# Designing a minibinder against antibiotic biosynthesis monooxygenase

The target was a bacterial antibiotic biosynthesis monooxygenase.

Target sequence: MHVVIFEVEPTADGKPRYLEIAGELRAELQNIDGFLSIERFQSLNDEGRMLSLSYWRDAEAIAAWRANGSHRLAQAEGRRELFADYRIRIAEVVRDYTMTDRAEAPQAPPDETS

Starting binder sequence: SKEEEVDRRAQTLIRLMERLYEKADEKDKGEIRAFALLLPEFLTLAGGNYDVLGRIIKIIARAMLRVAEDVDDEEAKEELRELIEN

In silico complex, binder last:
């Protein structure tokens, strides 16, 4: 499983519209084979900063992005007033578990029950 | 190829967003900025899925058409309608 991490800084006045548009565009991602989920988070330490996390089945689900499209968008980003800076990280999820779903959790010693 | 067609359409959309941004009042500038913040993310995430890329481009083009009407830019309106219809 892979995660794509976007960091962006919408303006305070623009944030409600940004979130509304993000919701509309999110529906289109559901049609992509290998897309699992996306969610947005507000930084508690920096009200101007938002995080977008998306989860993908494998690297191939996101690999086509690197073909050409991103480089051409980056060239268009020369106008900073319109296209704000952002940061993207792509990472592999090494373990995925919850309080109740323990299949990938680190194994605890069984000594407590014996 | 479908990739070249989608790239051309995306570049047209970006150019039109920049053109409209120069003419827009502050309310319409805010609209364009909100889409511009999301465009790198969603075009990245859509990747080589050209059907999804095409629909994202059309969603944004429809919003930019409203801005083009506000600023009375007939050339931008015509180009945006073409993006929406094709």
């Amino acid at each position: 499983m892979h995660v794509v991490i976007f960091e962006v800084e919408p303006t305070a006045d623009g944030k409600p519209r940004y979130l509304e548009i993000a919701g509309e565009l999110r529906a289109e991602l559901q049609n992509i084979d290998g897309f699992l989920s996306i969610e947005r988070f507000q930084s508690l330490n920096d009200e101007g900063r938002m995080l977008s996390l998306s989860y993908w089945r494998d690297a191939e689900a996101i690999a086509a992005w690197r073909a050409n499209g991103s480089h051409r968008l980056a060239q268009a980003e020369g106008r900073r007033e319109l296209f704000a800076d952002y940061r993207i990280r792509i990472a592999e999820v090494v373990r995925d578990y919850t309080m109740t779903d323990r299949a990938e959790a680190p194994q605890a010693p069984p000594d407590e029950t014996s | 190829s479908k990739e070249e067609e989608v790239d051309r359409r995306a570049q047209t959309l970006i150019r039109l967003m920049e053109r409209l941004y120069e003419k827009a009042d502050e309310k319409d500038k805010g609209e364009i900025r909100a889409f511009a913040l999301l465009l790198p993310e969603f075009l990245t995430l859509a990747g080589g899925n050209y059907d999804v890329l095409g629909r994202i481009i059309k969603i944004i083009a429809r919003a930019m058409l409203r801005v083009a009407e506000d600023v009375d830019d007939e050339e931008a309106k015509e180009e945006l309608r073409e993006l929406i219809e094709n």

All structures and outcomes here were predicted by computation, and none was confirmed by experiment.

## 1. E3M and R33T

The binder changes E3M and R33T scored far below the starting design, the first reference. E3 in helix 1 had only grazed target A67 and N68, and R33 in helix 2 had grazed target L82. The variant could not be placed reliably, which such marginal contacts did not explain.

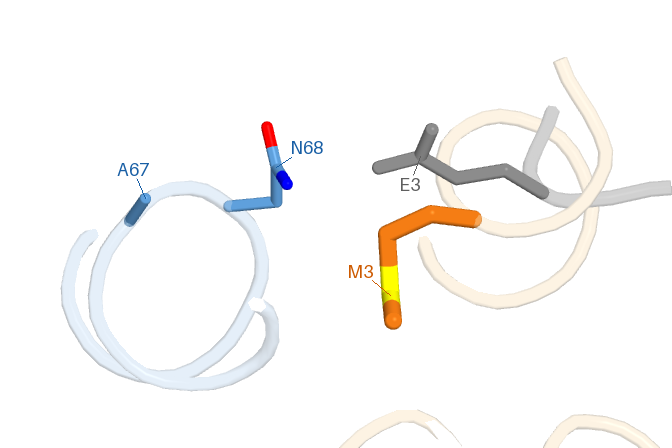
E3M near target A67 and N68, with the old side chain gray, the new one orange and target residues blue. In every panel, a dashed line is a polar contact in that particular model; a bond that most other predictions lack is treated as absent in the text.

## 2. A36L, L37F and R55L

With A36L, L37F and R55L, predicted affinity decreased sharply. In helix 2, A36 had rested on target L82 and F83, and L37 on target P10 and Y18. R55 in helix 3 had formed a salt bridge with target E28. No dependable complex emerged, perhaps because of crowding or the missing charge pair.

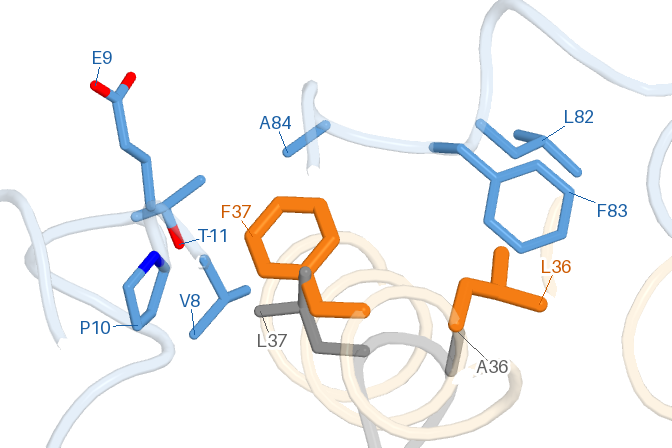
A36L and L37F with target P10, L82 and F83.

## 3. Q11E and R33H

Q11E with R33H ranked higher and became the reference. In helix 1, Q11 had only brushed target R72, whereas the negatively charged E11 formed a salt bridge with target R79. H33 settled against target T11 and L82, where arginine had made little contact. Either change could have supplied the gain.

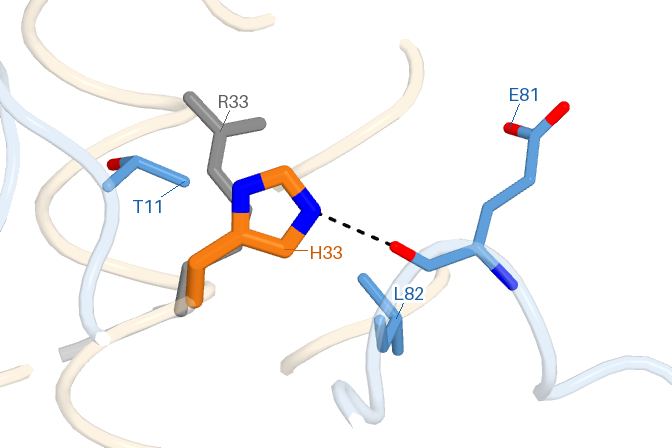
R33H with target T11, E81 and L82.

## 4. I14Y, M17Y and V52R

The combination of I14Y, M17Y and V52R was computed to be strongly unfavorable. I14 in helix 1 had lain against target L73, R79 and F83; tyrosine kept only F83 and added S70. Binder Y17 also reached F83, so the rings may have crowded that hydrophobic patch. In helix 3, R52 added hydrogen bonds to the backbone of target E28 and N31 without rescuing the variant.

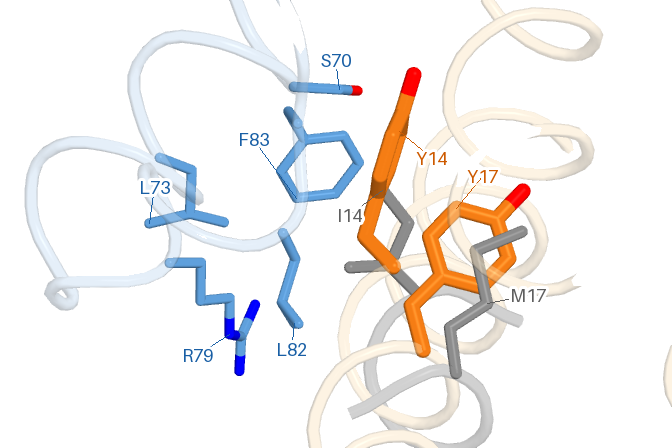
I14Y and M17Y with target S70, L73, R79 and F83.

## 5. E41R, F42W and L45F

E41R, F42W and L45F made the design far less likely to bind, by the model. E41 had formed a salt bridge with target R40 and hydrogen bonds with target Y18 and S52. F42 and L45 had covered a largely hydrophobic target surface including V4, L25, L29 and W56. Enlarging these helix 2 residues together may have overfilled the site, but no reliable arrangement was found to check this.

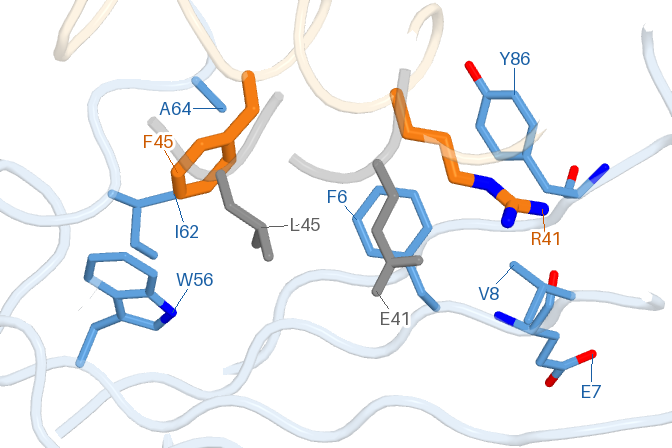
L45F and E41R laid onto the earlier design's pose, with target F6, W56 and Y86.

## 6. A34Y and L38F

The variant carrying A34Y and L38F scored below the reference. Y34 spread beyond alanine's target partners, G14 and Y18, to reach P10, D13, K15 and M50. F38 left target I21, A22 and L25 for F6, R40 and M50, and binder E41 lost its hydrogen bond to target Y18. Broader contact apparently came at the cost of fit.

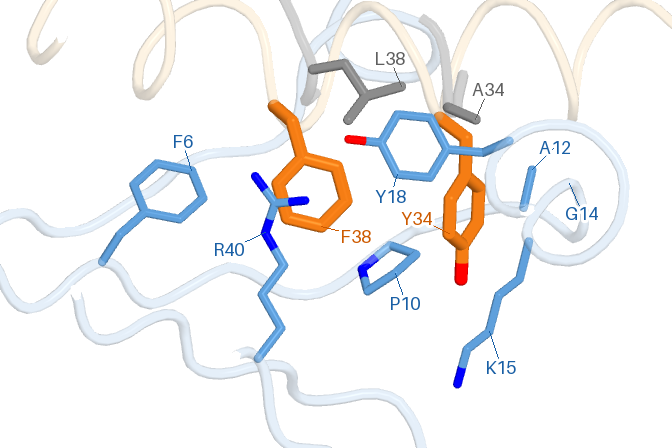
A34Y and L38F with target F6, P10, G14, Y18 and R40.

## 7. E18K, H33R and L37F

Together, E18K, H33R and L37F ranked far lower. The charge reversal in helix 1 removed the salt bridge from binder E18 to target R79. Restoring R33 loosened contact with target T11 and L82, while F37 exchanged target A84 for T11 and F83. The lost charge pair was a plausible cause, though it was not isolated.

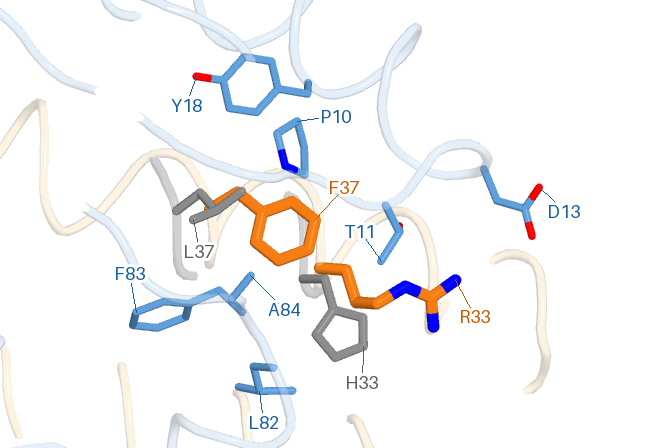
L37F and H33R with target P10, T11, Y18, L82 and F83.

## 8. M17L, H33L and N49E

Predicted affinity decreased with M17L, H33L and N49E. Binder position 17 still only skimmed target L82, and loop position 49 stayed against target I32. L33 kept target L82 but lost T11, suggesting that histidine suited this partly polar spot better.

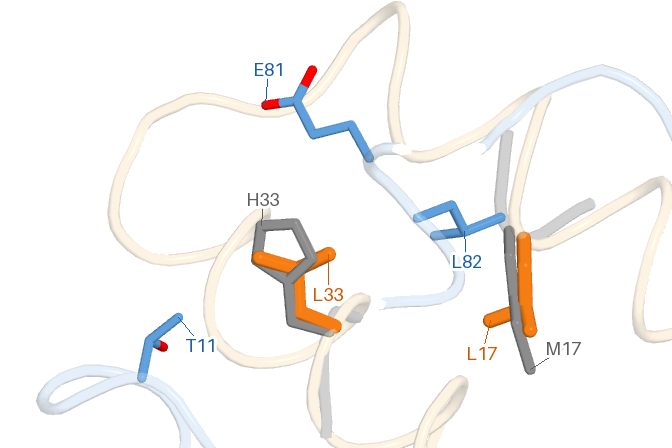
H33L and M17L with target T11, E81 and L82.

## 9. A36G, P40I and F42H

A36G, P40I and F42H scored above the reference and were carried forward. P40 had packed only against target Y86, whereas I40 also reached F6, L73 and F83. A branched hydrophobic side chain plausibly filled this aromatic pocket better, and removing proline may have steadied helix 2.

G36 drew away from target L82 and F83, and H42 kept target L25 and L29 while giving up A22 and R40. Binder H33 gained a hydrogen bond to the backbone of target A84. No single change could be credited.

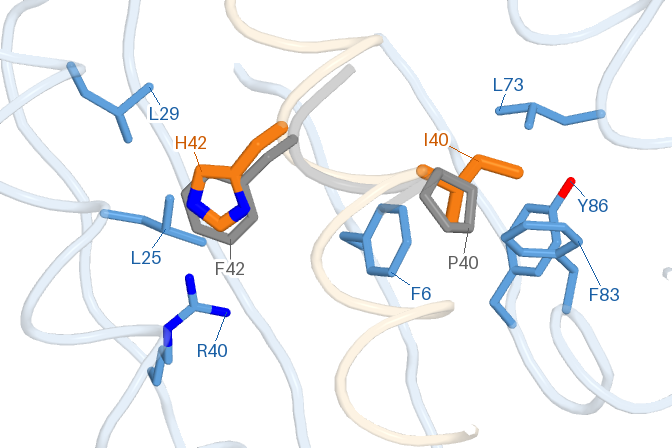
F42H and P40I with target F6, L25, L29, L73, F83 and Y86.

## 10. D7S, G48Q and R66D

D7S, G48Q and R66D ranked about level with the new reference, which was retained. Losing D7 removed a salt bridge to target R72 and a hydrogen bond to target W65. In helix 3, D66 turned a like-charge encounter with target R17 into a salt bridge, and loop residue Q48 met target A64. Gains and losses may have cancelled.

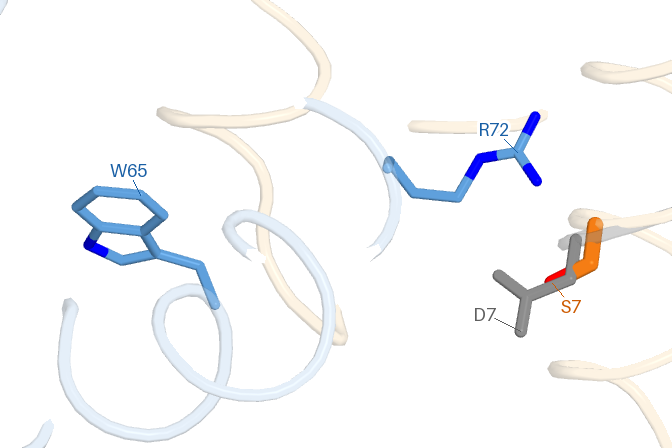
D7S with target W65 and R72.

## 11. A34M, A46K and I60Y

By the model, the variant with A34M, A46K and I60Y was much less likely to bind. A34 had fitted against target G14 and Y18, A46 had just reached target I32, and I60 had leaned on target L25. Every replacement was larger, which suggested crowding, but the predicted complex was too uncertain to show it.

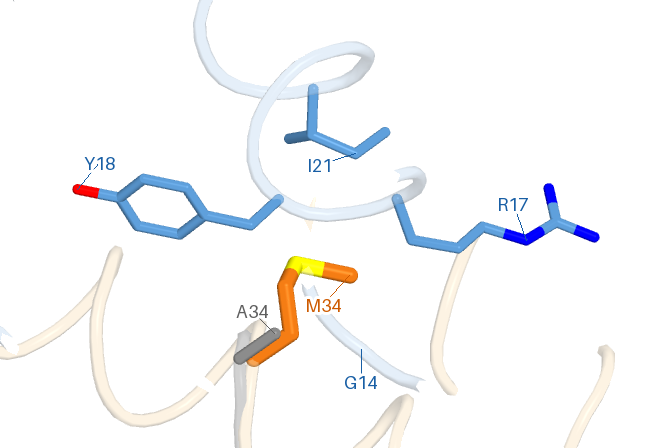
A34M with target G14, R17, Y18 and I21.

## 12. T44F and I60L

T44F and I60L left predicted affinity essentially unchanged and were not kept. In helix 2, F44 retained threonine's contact with target I88 and added V4, W65 and I90. In helix 3, L60 loosened its hold on target L25. There appeared to be room for a ring at position 44, although the pair brought no net benefit.

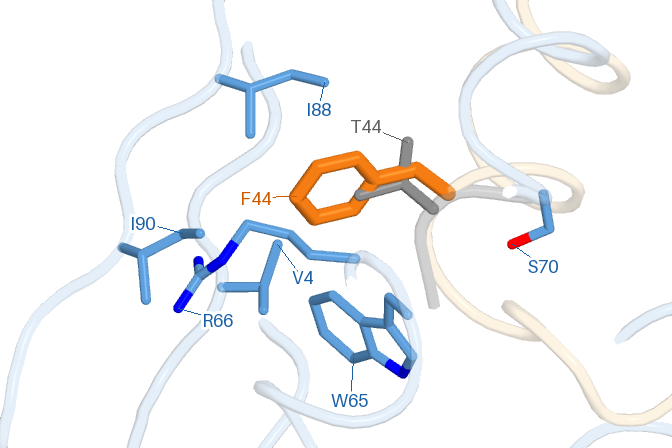
T44F with target V4, W65, I88 and I90.

## 13. E41K and L45F

E41K with L45F scored about the same, so the reference stood. K41 lost the salt bridge to target R40 and the hydrogen bond to target Y18, but still engaged target F6 and S52. F45 kept leucine's partners and added target I38 and S54.

Either the extra packing compensated, or the salt bridge mattered less than it appeared to. L45F alone was therefore unlikely to explain variant 5.

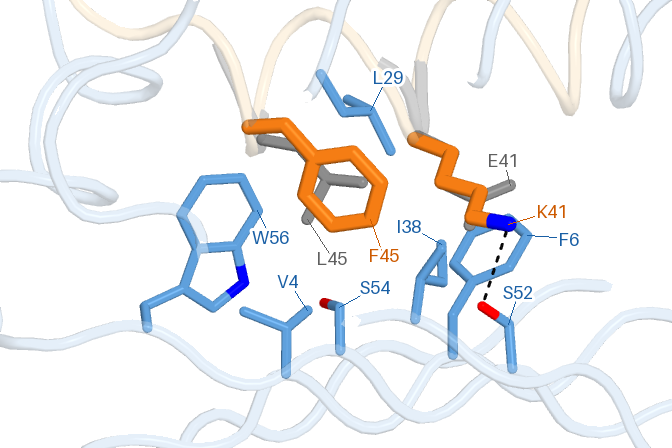
L45F and E41K with target F6, I38, S52, S54 and W56.

## 14. E11W and L37N

The pair E11W and L37N was computed to be roughly neutral and was not adopted. W11 gave up the salt bridge to target R79 and only brushed target R72 and Q75. N37 traded target P10 and Y86 for V8, F83 and A84, forming a hydrogen bond to the A84 backbone as binder H33 lost its own. The E11 salt bridge thus seemed dispensable in this setting.

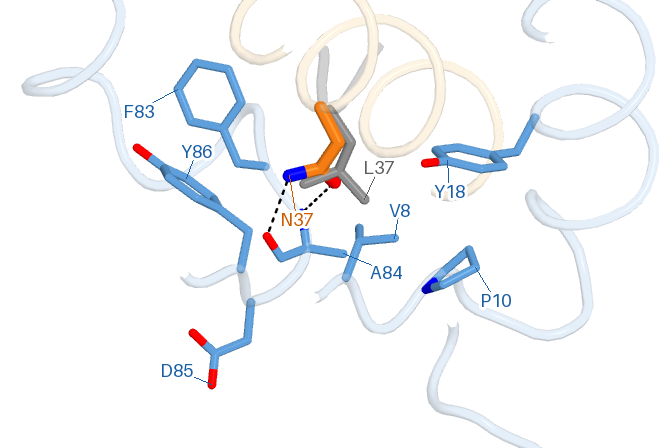
L37N with target V8, P10, F83, A84 and Y86.

## 15. L38M, L43Y and I59N

The design ranked lower with L38M, L43Y and I59N. M38 lost target L25, as F38 had in variant 6, and position 43 moved from target W65 to L73. In helix 3, N59 lost target E28 and set a polar amide against target L25. Poorer hydrophobic cover around L25 was one possible cause.

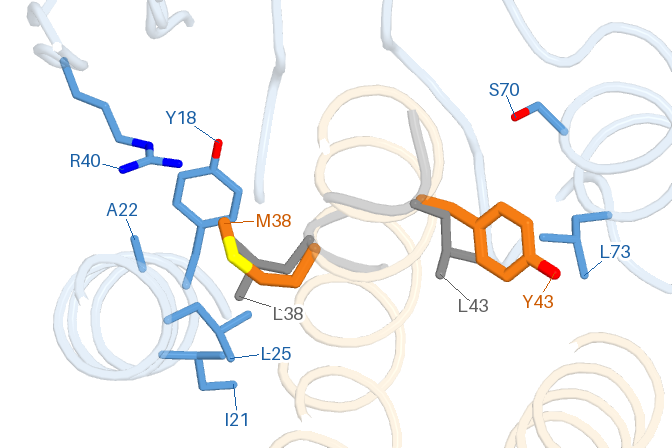
L38M and L43Y with target Y18, I21, A22, L25 and L73.

## 16. E11N, E31I and A34V

E11N, E31I and A34V were computed to be unfavorable. N11 replaced the salt bridge to target R79 with a hydrogen bond to target Q75, and I31 stayed against target R17 without a complementary charge. V34 reached target P10, while binder L37 lost that contact. Since variant 14 had tolerated losing the same salt bridge, the helix 2 changes may have mattered more.

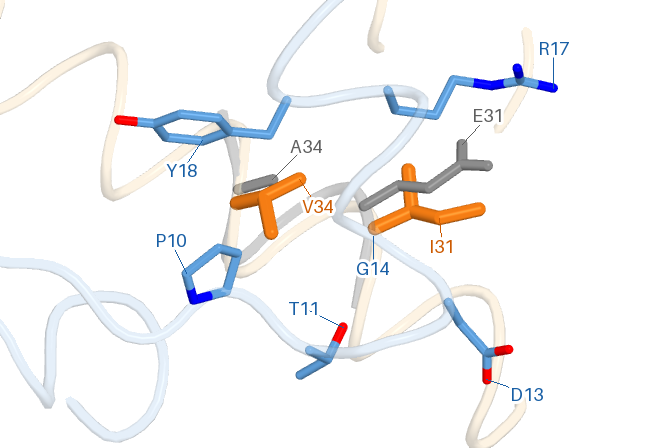
A34V and E31I with target P10, G14, R17 and Y18.

## The final design

Variant 9 was the best overall. It carried Q11E, R33H, A36G, P40I and F42H, ranked far above the start, and had a confidently predicted interface.

Final binder sequence: SKEEEVDRRAETLIRLMERLYEKADEKDKGEIHAFGLLLIEHLTLAGGNYDVLGRIIKIIARAMLRVAEDVDDEEAKEELRELIEN

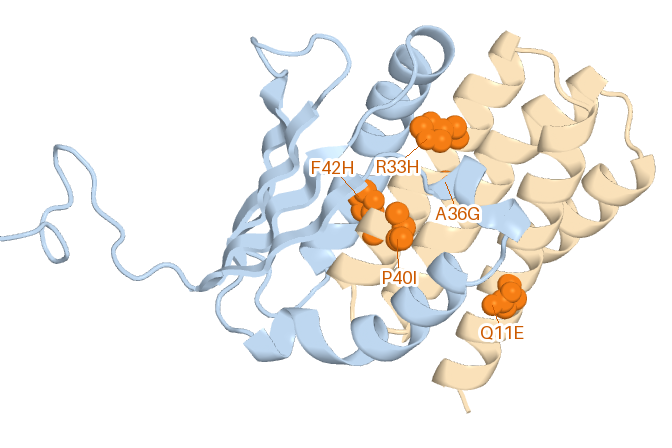
The final complex, with the target pale blue, the binder pale orange and side chains that differ from the start as orange spheres.

## What this target wants from a binder

The predictions favored a largely hydrophobic face on helix 2: L38 against target Y18, I21, A22 and L25; I40 among target F6, L73, F83 and Y86; and L45 against target V4, L29 and W56. They also favored designs with small residues at binder positions 34 and 36 and histidine at 33 and 42, although none of these was tested alone.

On the flanks, the preferred design placed aliphatic I14 on target L73 and F83, and I56, I59 and I60 on target L25. Acidic E18 paired with target R79, and basic R55 with target E28. Salt bridges from binder D7, E11 and E41 appeared negotiable when other contacts were gained, and phenylalanine could be accommodated at 44 or 45.

The predictions disfavored combinations that enlarged binder positions 34 or 36, replaced L38, reversed the charge at 18, or put larger aromatic groups at 14, 37, 42 or 60. Added contacts alone did not reliably raise predicted affinity.